# Nanobody mutations against the putative phosphohistidine phosphatase SixA from Desulfovibrionaceae

Target sequence: MLIHLMQHGACLPKEVNPNQPLSPVGREQVEKSARAAAILGLRFQLVAASSKVRSIQTAEIMAGQTGYPVERIVVTDAVKAMAPTAETINFIREYEGLDSILITGHLPSLALLASAILSPGRHVEVRVENGGLMQLGLEPGKSAGTLNWALTPTQLTVLAGS

Starting nanobody binder, numbered sequentially along the chain: EVQLVESGGGLVQAGGSLRLSCAASGFTIGNYALTWYRQAPGKEREWVAAIDGEGDTEYADSVKGRFTISRDNSKNTVYLQMNSLKPEDTAVYYCNVEFLPSLDYPENYWGQGTQVTVSS

Predicted structure:
């Protein structure tokens, strides 16, 4: 199964809007990242987001550009910032019959999840940025996965202009 | 090597303020949750406040409204601003980061602690 990890786009400070929706800059970056995903030919059989507005908005933009029905986005606490990694893995394994999934998530949970999949038993620092995208592979019954690629927001912007 | 170094503790009168610092090295704090704990003499270690990898904060009820956790990614440092201090805030304060290399055996890193003493 291909697992795509994306940190939500940059958001407004709590002082400006307590719901912290995507900022104009954050929305623009996610639109470029989604354009790049479409150019790469990415398709998802599941798009999951946390209940945070910024996570859902990021999922909606990704879904719209990759042909995923927005009404089918799954909202779950299993991908929130402080989600225990075991709960996130359990959520993913409920869908392991699917070929390709997207999670629009948060930190630290995305970095910890990537580390747990790539390097079980030894922590590795995984850099995750707002609007970046990472593709992991994890097969049914395997304890460790693979890193297929990781693209920064800057690299996705370059791809979106091609 | 992962290290956490607390500083800023001391003796203060009730109603006073202190700012604790937790300087991190060996990892980039911006991706991780950092947590303040405290331990008073004869008590179990108590969770106080946390900041997640995105800047969202949580507080124990006993400190809510008086303490503020924050971070400065450029200095790789987390802060605990403690206002309106009470004698019951007297404790050694610890900074913690948890990595999860195994679901059964989390990897925890702790600082040495910094003493806060609040006199009446």
């Amino acid at each position: 199964m291909l697992i795509h990890l994306m940190q939500h786009g940059a958001c407004l400070p709590k002082e400006v809007n307590p719901n912290q929706p995507l900022s104009p800059v954050g929305r623009e970056q996610v639109e470029k990242s989604a354009r790049a995903a479409a150019i790469l030919g990415l398709r998802f059989q599941l798009v999951a987001a946390s209940s945070k507005v910024r996570s859902i908005q990021t999922a909606e933009i990704m879904a719209g550009q990759t042909g995923y029905p927005v009404e089918r986005i799954v909202v779950t606490d299993a991908v929130k910032a402080m989600a225990p990694t075991a709960e996130t893995i359990n959520f993913i394994r409920e869908y392991e019959g699917l070929d390709s999934i997207l999670i629009t998530g948060h930190l630290p949970s995305l970095a910890l999840l990537a580390s747990a999949i790539l390097s079980p038993g030894r922590h590795v620092e995984v850099r995750v940025e707002n609007g970046g995208l990472m593709q992991l592979g994890l097969e049914p019954g395997k304890s460790a996965g693979t890193l297929n690629w990781a693209l920064t927001p800057t690299q996705l912007t370059v791809l979106a202009g091609s | 090597e992962v290290q956490l170094v607390e500083s800023g503790g001391g003796l203060v009168q009730a109603g006073g303020s202190l700012r604790l610092s937790c300087a991190a090295s060996g990892f980039t704090i911006g991706n991780y949750a950092l947590t303040w704990y405290r331990q008073a003499p004869g008590k179990e270690r108590e969770w106080v406040a946390a900041i997640d990898g995105e800047g969202d904060t949580e507080y124990a009820d006993s400190v809510k409204g008086r303490f503020t956790i924050s971070r400065d990614n450029s200095k790789n440092t987390v802060y605990l601003q403690m206002n309106s201090l009470k004698p019951e805030d007297t404790a050694v304060y610890y900074c913690n980061v948890e990595f999860l290399p195994s679901l059964d055996y989390p990897e925890n890193y702790w600082g040495q602690g910094t003493q806060v003493t609040v006199s009446s």

All structures here, and every gain, loss or lack of change in binding, are computed rather than measured.

## Step 1: Phe27 to Ile and Phe99 to Val

Does changing Phe27 to Ile and Phe99 to Val reduce the binder's predicted affinity for the target?

Result: Yes, predicted affinity falls sharply. In the starting design, Phe27 in CDR1 only grazes target Glu125, while Phe99 in CDR3 rests against target His123. The variant has no reliable pose. Replacing both rings with smaller, branched side chains may cost packing or loop support, but their effects cannot be separated. The starting design remains the running best.

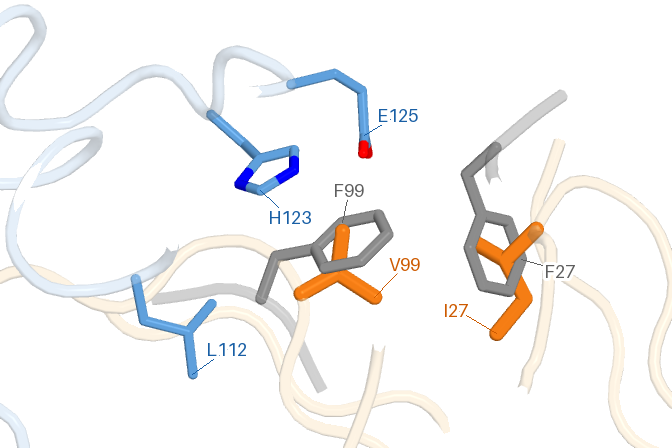
Phe27 to Ile and Phe99 to Val near target Leu112, His123 and Glu125, with old side chains gray, new ones orange and target residues blue. In every panel, a dashed line is a polar contact in that particular model; the discussion ignores those that don't recur across predictions.

## Step 2: Tyr32 to His and Phe99 to Met

Can I order Tyr32 to His with Phe99 to Met and expect to keep binding?

Result: No, binding is predicted to drop. Tyr32 in CDR1 lies against target Leu112, His123 and Glu125 and hydrogen bonds to His123. Histidine has less reach, and methionine lacks the flat ring of Phe99, so either could loosen the hold around target His123. The variant cannot be placed with confidence, and both mutations are discarded.

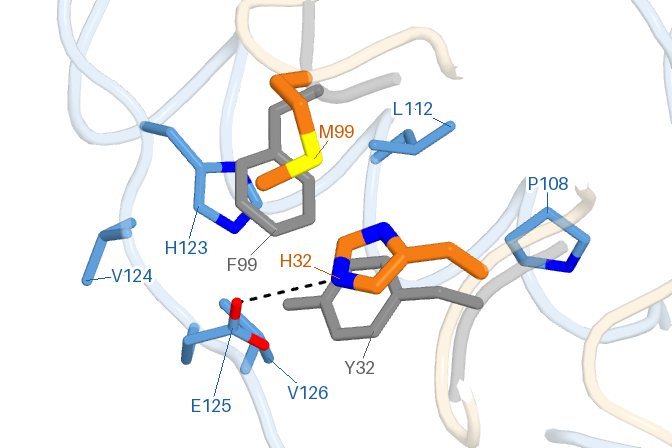
Tyr32 to His and Phe99 to Met, with target Leu112, His123 and Glu125.

## Step 3: Asn31 to Trp

Is the Asn31 to Trp variant predicted to bind less well than the running best?

Result: Yes, less well in the model. Asn31 in CDR1 touches target Leu107 and hydrogen bonds to the backbone of target Val126. Tryptophan may be too bulky for this spot, though the variant gives no dependable pose to check that against. Asn31 stays.

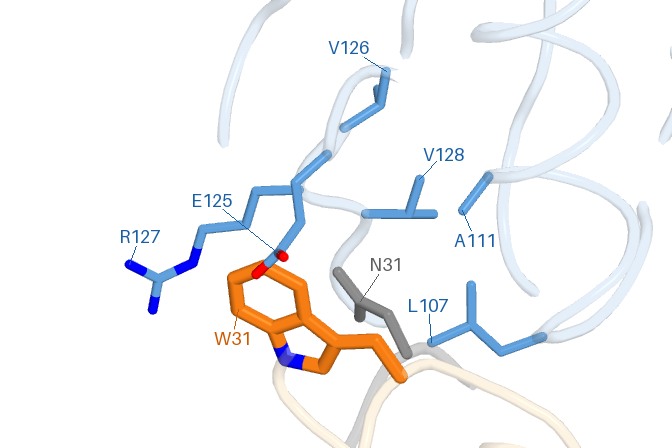
Asn31 to Trp beside target Leu107, Glu125 and Val126.

## Step 4: Phe99 to Tyr and Leu103 to Pro

Does changing Phe99 to Tyr and Leu103 to Pro reduce the binder's predicted affinity?

Result: Yes, computed affinity decreases. Tyrosine adds a hydroxyl to the ring that meets target His123. Proline replaces a CDR3 leucine that lies against target Thr85 and Ala86, and it also restricts the backbone. Either could disturb the loop, and no clear pose emerges. Neither is kept.

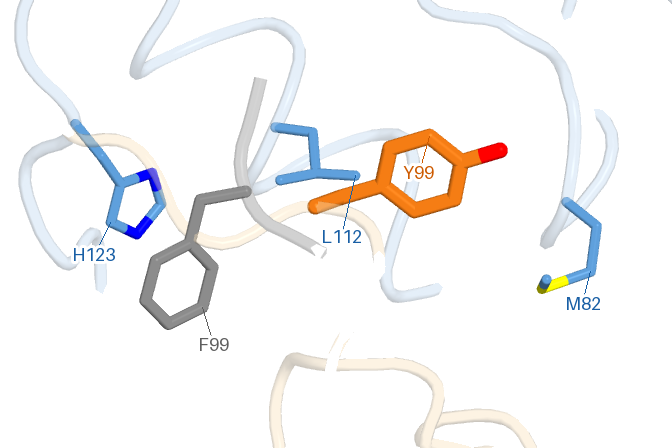
Phe99 to Tyr, laid onto the earlier design's pose, with target Met82, Leu112 and His123.

## Step 5: Pro101 to Tyr

Can I order Pro101 to Tyr and expect to keep binding?

Result: No, binding is expected to weaken. Pro101 in CDR3 sits along target Gly121, Arg122 and His123, and its backbone hydrogen bonds to the backbone of Gly121. Proline's rigidity may preshape the loop for this fit. The tyrosine variant's placement is uncertain, and Pro101 is retained.

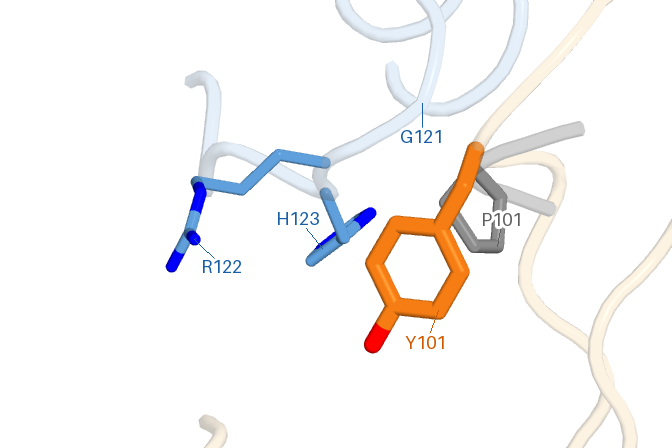
Pro101 to Tyr beside target Gly121, Arg122 and His123.

## Step 6: Phe99 to Gly

Is the Phe99 to Gly variant predicted to bind less well than the running best?

Result: Yes, its modelled binding is weaker. Glycine removes the side chain that meets target His123 and makes CDR3 more flexible, and the model finds no convincing pose. Because this mutation comes alone, it shows that the position matters, probably through packing, loop shape or both. Phe99 stays.

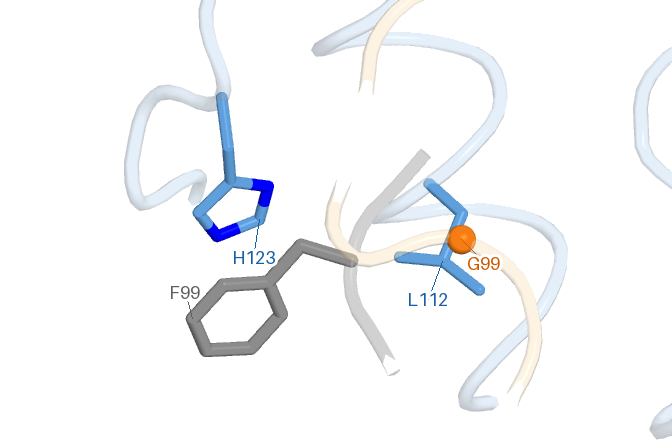
Phe99 to Gly near target Leu112 and His123.

## Step 7: Gly30 to Leu

Does Gly30 to Leu reduce the binder's predicted affinity?

Result: Yes, affinity is predicted to decrease. Gly30 in CDR1 only brushes target Leu107, and the variant has no trustworthy pose, so the contacts explain little. Glycine can adopt backbone angles that leucine cannot, which the loop may need. The mutation is dropped.

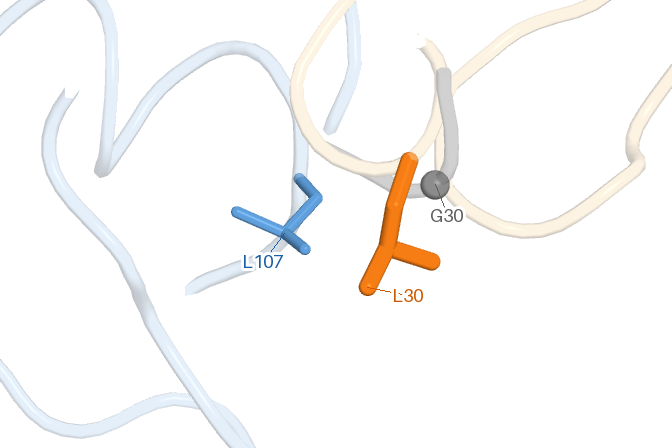
Gly30 to Leu next to target Leu107.

## Step 8: Glu54 to Leu

Can I order Glu54 to Leu and expect to keep binding?

Result: No, a large loss of binding is predicted. Glu54 in CDR2 forms a salt bridge with target Arg54 and hydrogen bonds to target Gln7, His8, His106 and the backbone of Leu107. Its carboxylate suits this polar pocket, whereas leucine's side chain can neither accept hydrogen bonds nor balance the arginine's charge. That probably explains the drop and the lack of a reliable pose. Glu54 stays.

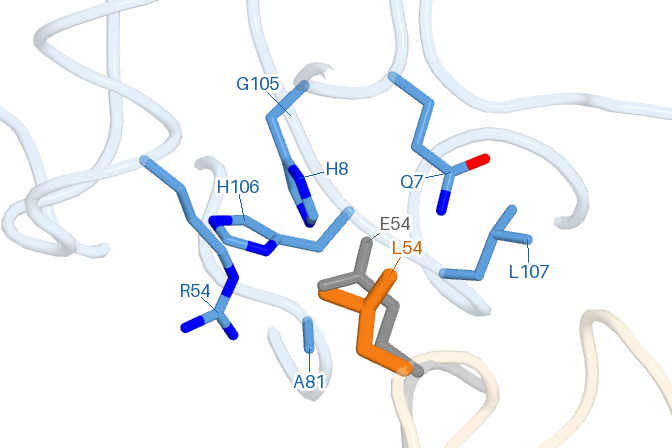
Glu54 to Leu, laid onto the earlier design's pose, among target Gln7, His8, Arg54, His106 and Leu107.

## Step 9: Ala33 to Ile and Phe99 to Tyr

Is the variant with Ala33 to Ile and Phe99 to Tyr predicted to bind less well than the running best?

Result: Yes, less well by computation. Ala33 in CDR1 fits against target Met82 and Pro108, where isoleucine may be too large. Tyr99 again brings a hydroxyl to the position facing target His123. The pose is unresolved and neither mutation is isolated, so the cause stays open. The starting design is still the running best.

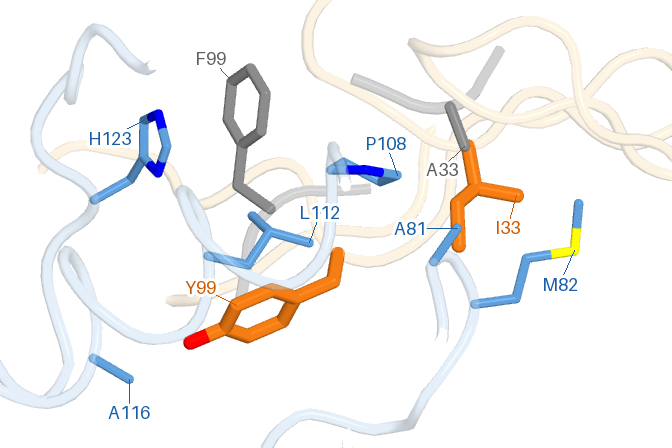
Ala33 to Ile and Phe99 to Tyr, with target Met82, Pro108 and His123.

## Step 10: Leu100 to Val

Does Leu100 to Val reduce the binder's predicted affinity?

Result: No, predicted affinity rises greatly. Leu100 in CDR3 touches target Thr85, and valine keeps that contact while also meeting target Leu112. Binder Leu103 shifts from target Thr85 and Ala86 to Ala116. A shorter side chain that branches close to the backbone may let the loop settle more snugly against these helices. This variant becomes the running best.

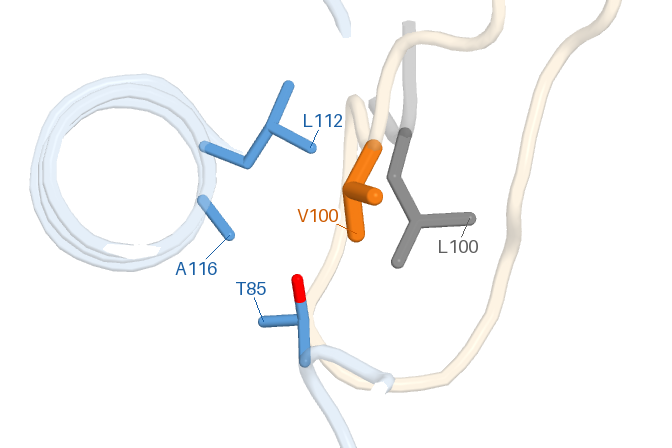
Leu100 to Val with target Thr85, Leu112 and Ala116.

## Step 11: Tyr32 to Trp

Can I order Tyr32 to Trp and expect to keep binding?

Result: No, binding is expected to fall steeply. Tryptophan is still aromatic, but it is wider and lacks tyrosine's hydroxyl. It probably cannot reproduce the fit against target Leu112, His123 and Glu125 or the hydrogen bond to His123. No firm pose is found, and the running best keeps Tyr32.

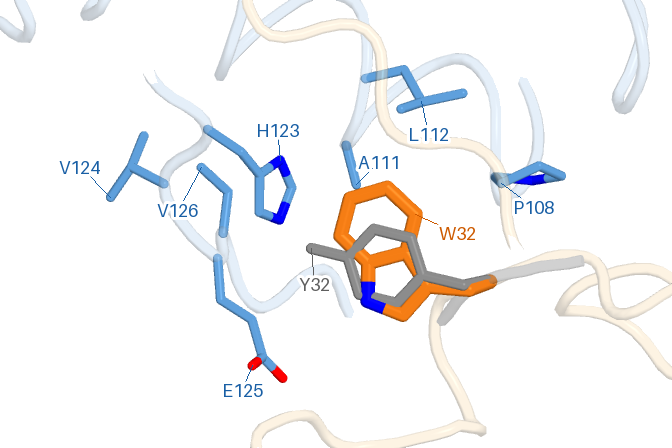
Tyr32 to Trp among target Leu112, His123 and Glu125.

## Step 12: Ser102 to Asp

Is the Ser102 to Asp variant predicted to bind less well than the running best?

Result: No, it is predicted to bind better. Neither serine nor aspartate at this CDR3 position keeps a steady contact with the target. Nearby, binder Leu103 moves from target Ala116 back to Thr85, and binder Val100 loses target Leu112. These shifts do not explain the gain, which may come from loop shape or longer-range charge effects. Asp102 joins Val100 in the running best.

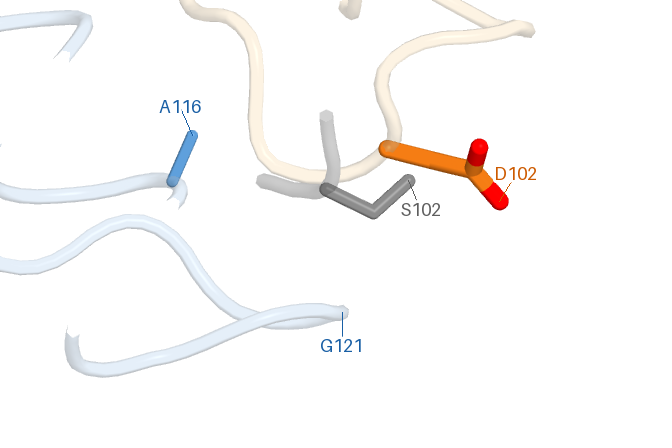
Ser102 to Asp with target Ala116 and Gly121.

## Step 13: Pro101 to Tyr

With Val100 and Asp102 in place, does Pro101 to Tyr reduce the binder's predicted affinity?

Result: Yes, modelled affinity decreases again. This time there is a pose to inspect. Tyrosine preserves the backbone hydrogen bond to target Gly121 and the packing against Gly121 and Arg122, and it adds contact with His123. However, binder Leu103 loses target Thr85. This suggests that proline's effect on the loop is worth more than the extra contact, and Pro101 stays.

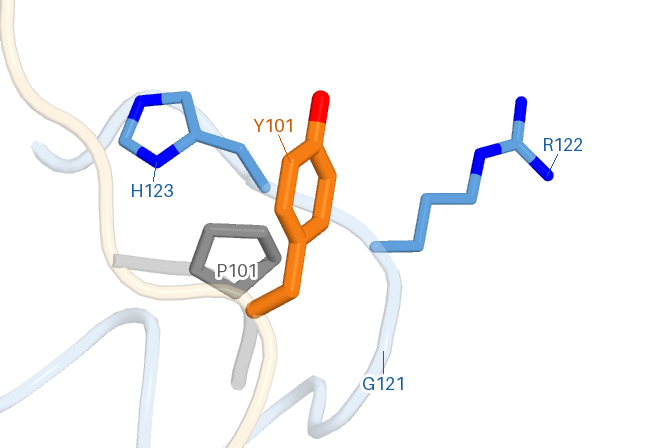
Pro101 to Tyr along target Gly121, Arg122 and His123.

## Step 14: Asn31 to Ile and Val100 to Thr

Can I order Asn31 to Ile with Val100 to Thr and expect to keep binding?

Result: Yes, binding is predicted to improve. In the running best, Asn31 touches target Leu107 and hydrogen bonds to the backbone of target Val128. Isoleucine gives these up and lies against target Glu125, to which binder Tyr32 gains a hydrogen bond. Threonine keeps valine's branched shape, and its hydroxyl turns the packing contact with target Thr85 into a hydrogen bond. Either mutation could account for the gain, and both enter the running best.

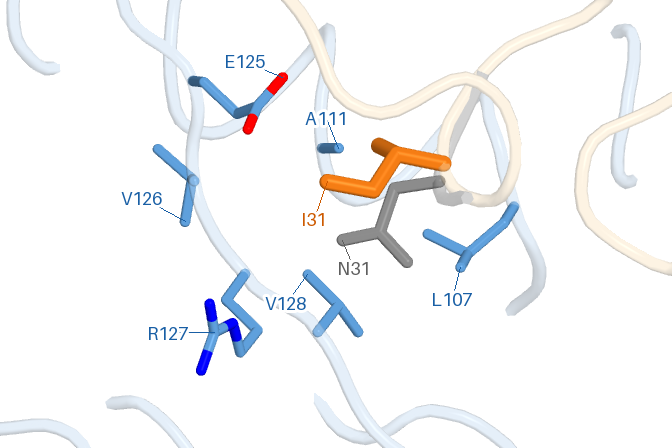
Asn31 to Ile near target Leu107, Glu125 and Val128.

## Step 15: Thr28 to Arg and Pro101 to Leu

Is the variant with Thr28 to Arg and Pro101 to Leu predicted to bind less well than the running best?

Result: Yes, much less well in the model. Thr28 in CDR1 hydrogen bonds to target Glu125 through both backbone and side chain. Arginine trades these bonds for a salt bridge, but brings its positive charge close to target Arg127. Leu101 keeps proline's contacts without its rigidity.

Elsewhere, binder Ile31 moves from target Glu125 to Leu107, and binder Asp52 and Thr100 gain some packing. Binder Tyr32 loses its hydrogen bond to target Glu125, and binder Asp56 its salt bridge to target Lys14. Charge repulsion and a looser loop are both plausible causes, and neither mutation is kept.

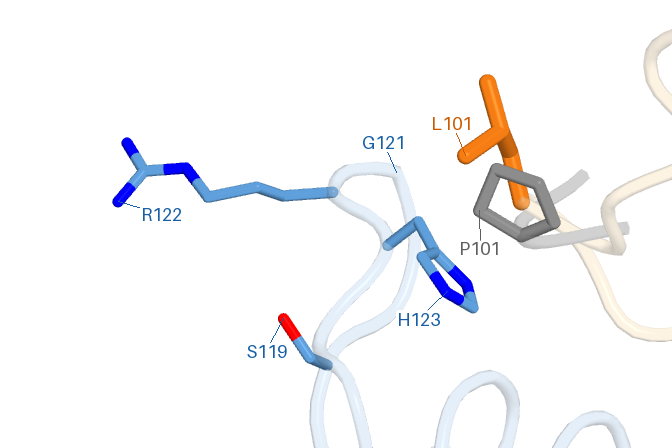
Pro101 to Leu beside target Gly121, Arg122 and His123.

## Step 16: Tyr32 to His

Does Tyr32 to His reduce the binder's predicted affinity?

Result: Yes, computed affinity drops sharply. Histidine still touches and hydrogen bonds to target Glu125, but loses tyrosine's packing against Leu112 and His123 and its hydrogen bond to His123. Binder Thr28 also loses its side-chain hydrogen bond to target Glu125, and binder Ile31 shifts from Glu125 to Leu107. The smaller ring seems unable to span the patch, so Tyr32 stays.

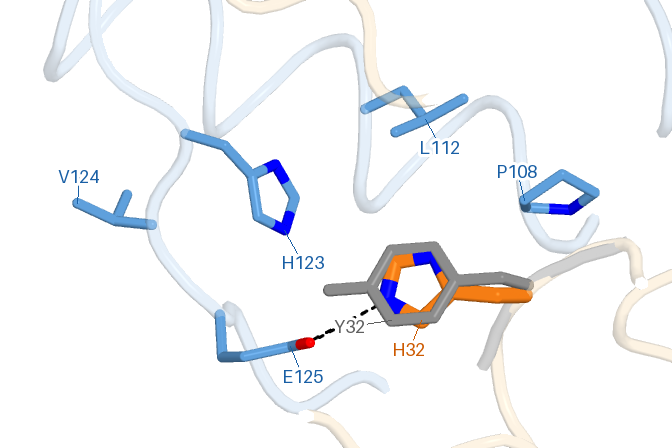
Tyr32 to His with target Leu112, His123 and Glu125.

## Step 17: Tyr32 to Arg

Can I order Tyr32 to Arg and expect to keep binding?

Result: No, binding is predicted to be far weaker. Arginine could in principle pair with target Glu125, yet no credible pose appears. A flexible, charged side chain is probably a poor substitute for a ring that also covers target Leu112 and His123. The running best is unchanged.

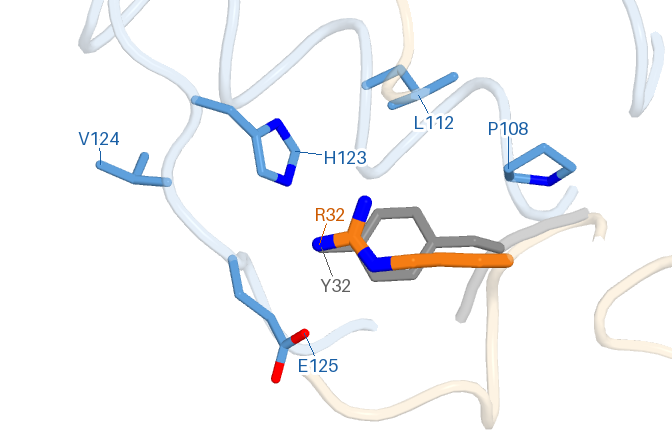
Tyr32 to Arg, laid onto the earlier design's pose, near target Leu112, His123 and Glu125.

## Step 18: Tyr32 to Gln and Glu54 to His

Is the variant with Tyr32 to Gln and Glu54 to His predicted to bind less well than the running best?

Result: Yes, its modelled binding is much weaker. Glutamine can hydrogen bond but has no ring to lay against target Leu112 and His123. Histidine is polar but lacks the negative charge that pairs with target Arg54. The variant cannot be placed reliably, and either mutation could be responsible. Both are discarded.

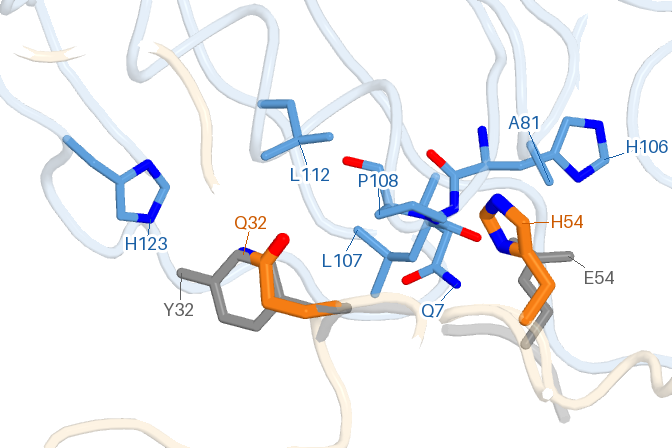
Tyr32 to Gln and Glu54 to His, laid onto the earlier design's pose, with target Gln7, His106, Leu112 and His123.

## The best design

The best design overall comes from step 14. Relative to the start, it carries Asn31 to Ile, Leu100 to Thr (by way of Val) and Ser102 to Asp. It is predicted to bind far better than the starting design, and its interface is modelled with confidence.

Final sequence: EVQLVESGGGLVQAGGSLRLSCAASGFTIGIYALTWYRQAPGKEREWVAAIDGEGDTEYADSVKGRFTISRDNSKNTVYLQMNSLKPEDTAVYYCNVEFTPDLDYPENYWGQGTQVTVSS

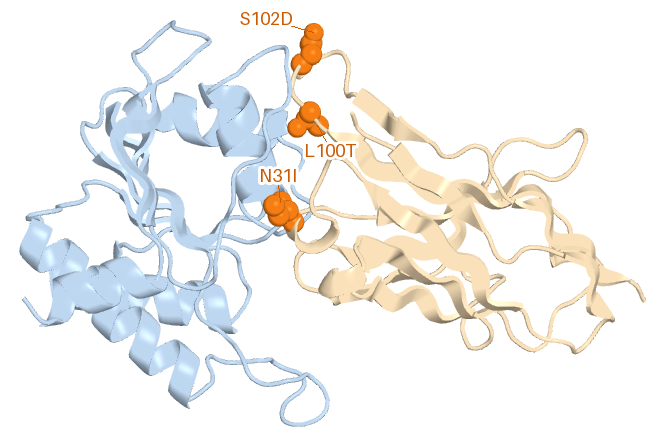
The whole final complex, with the target pale blue, the binder pale orange and the side chains that differ from the start as orange spheres.

## What this target wants from a binder

In CDR2, the predictions favor a negatively charged Glu54 in the pocket formed by target Gln7, His8, Arg54 and His106. In the final model, binder Gly53 hydrogen bonds to the backbone of target Leu107, and binder Asp56 pairs with target Lys14 and Arg54, though neither position is varied here.

In CDR1, they favor Tyr32, whose ring and hydroxyl together serve target Leu112, His123 and Glu125. Around it, they favor keeping Gly30, a small Ala33 against target Met82, and Thr28 bonded to target Glu125, although positions 28 and 33 are changed only in pairs. Position 31 accommodates isoleucine.

In CDR3, they favor Phe99 against target His123, a short, branched valine or threonine at 100 facing target Thr85, and a rigid Pro101 along target Gly121 to His123. Asp102 helps without steady contact, and Leu103 lies against target Thr85, Ala86 and Ile89.

The predictions argue against removing the charge at binder position 54, replacing Tyr32, Phe99 or Pro101, and putting leucine at 30 or tryptophan at 31. Positive charge near target Arg127 also looks risky, and a new contact alone is no guarantee of better predicted binding.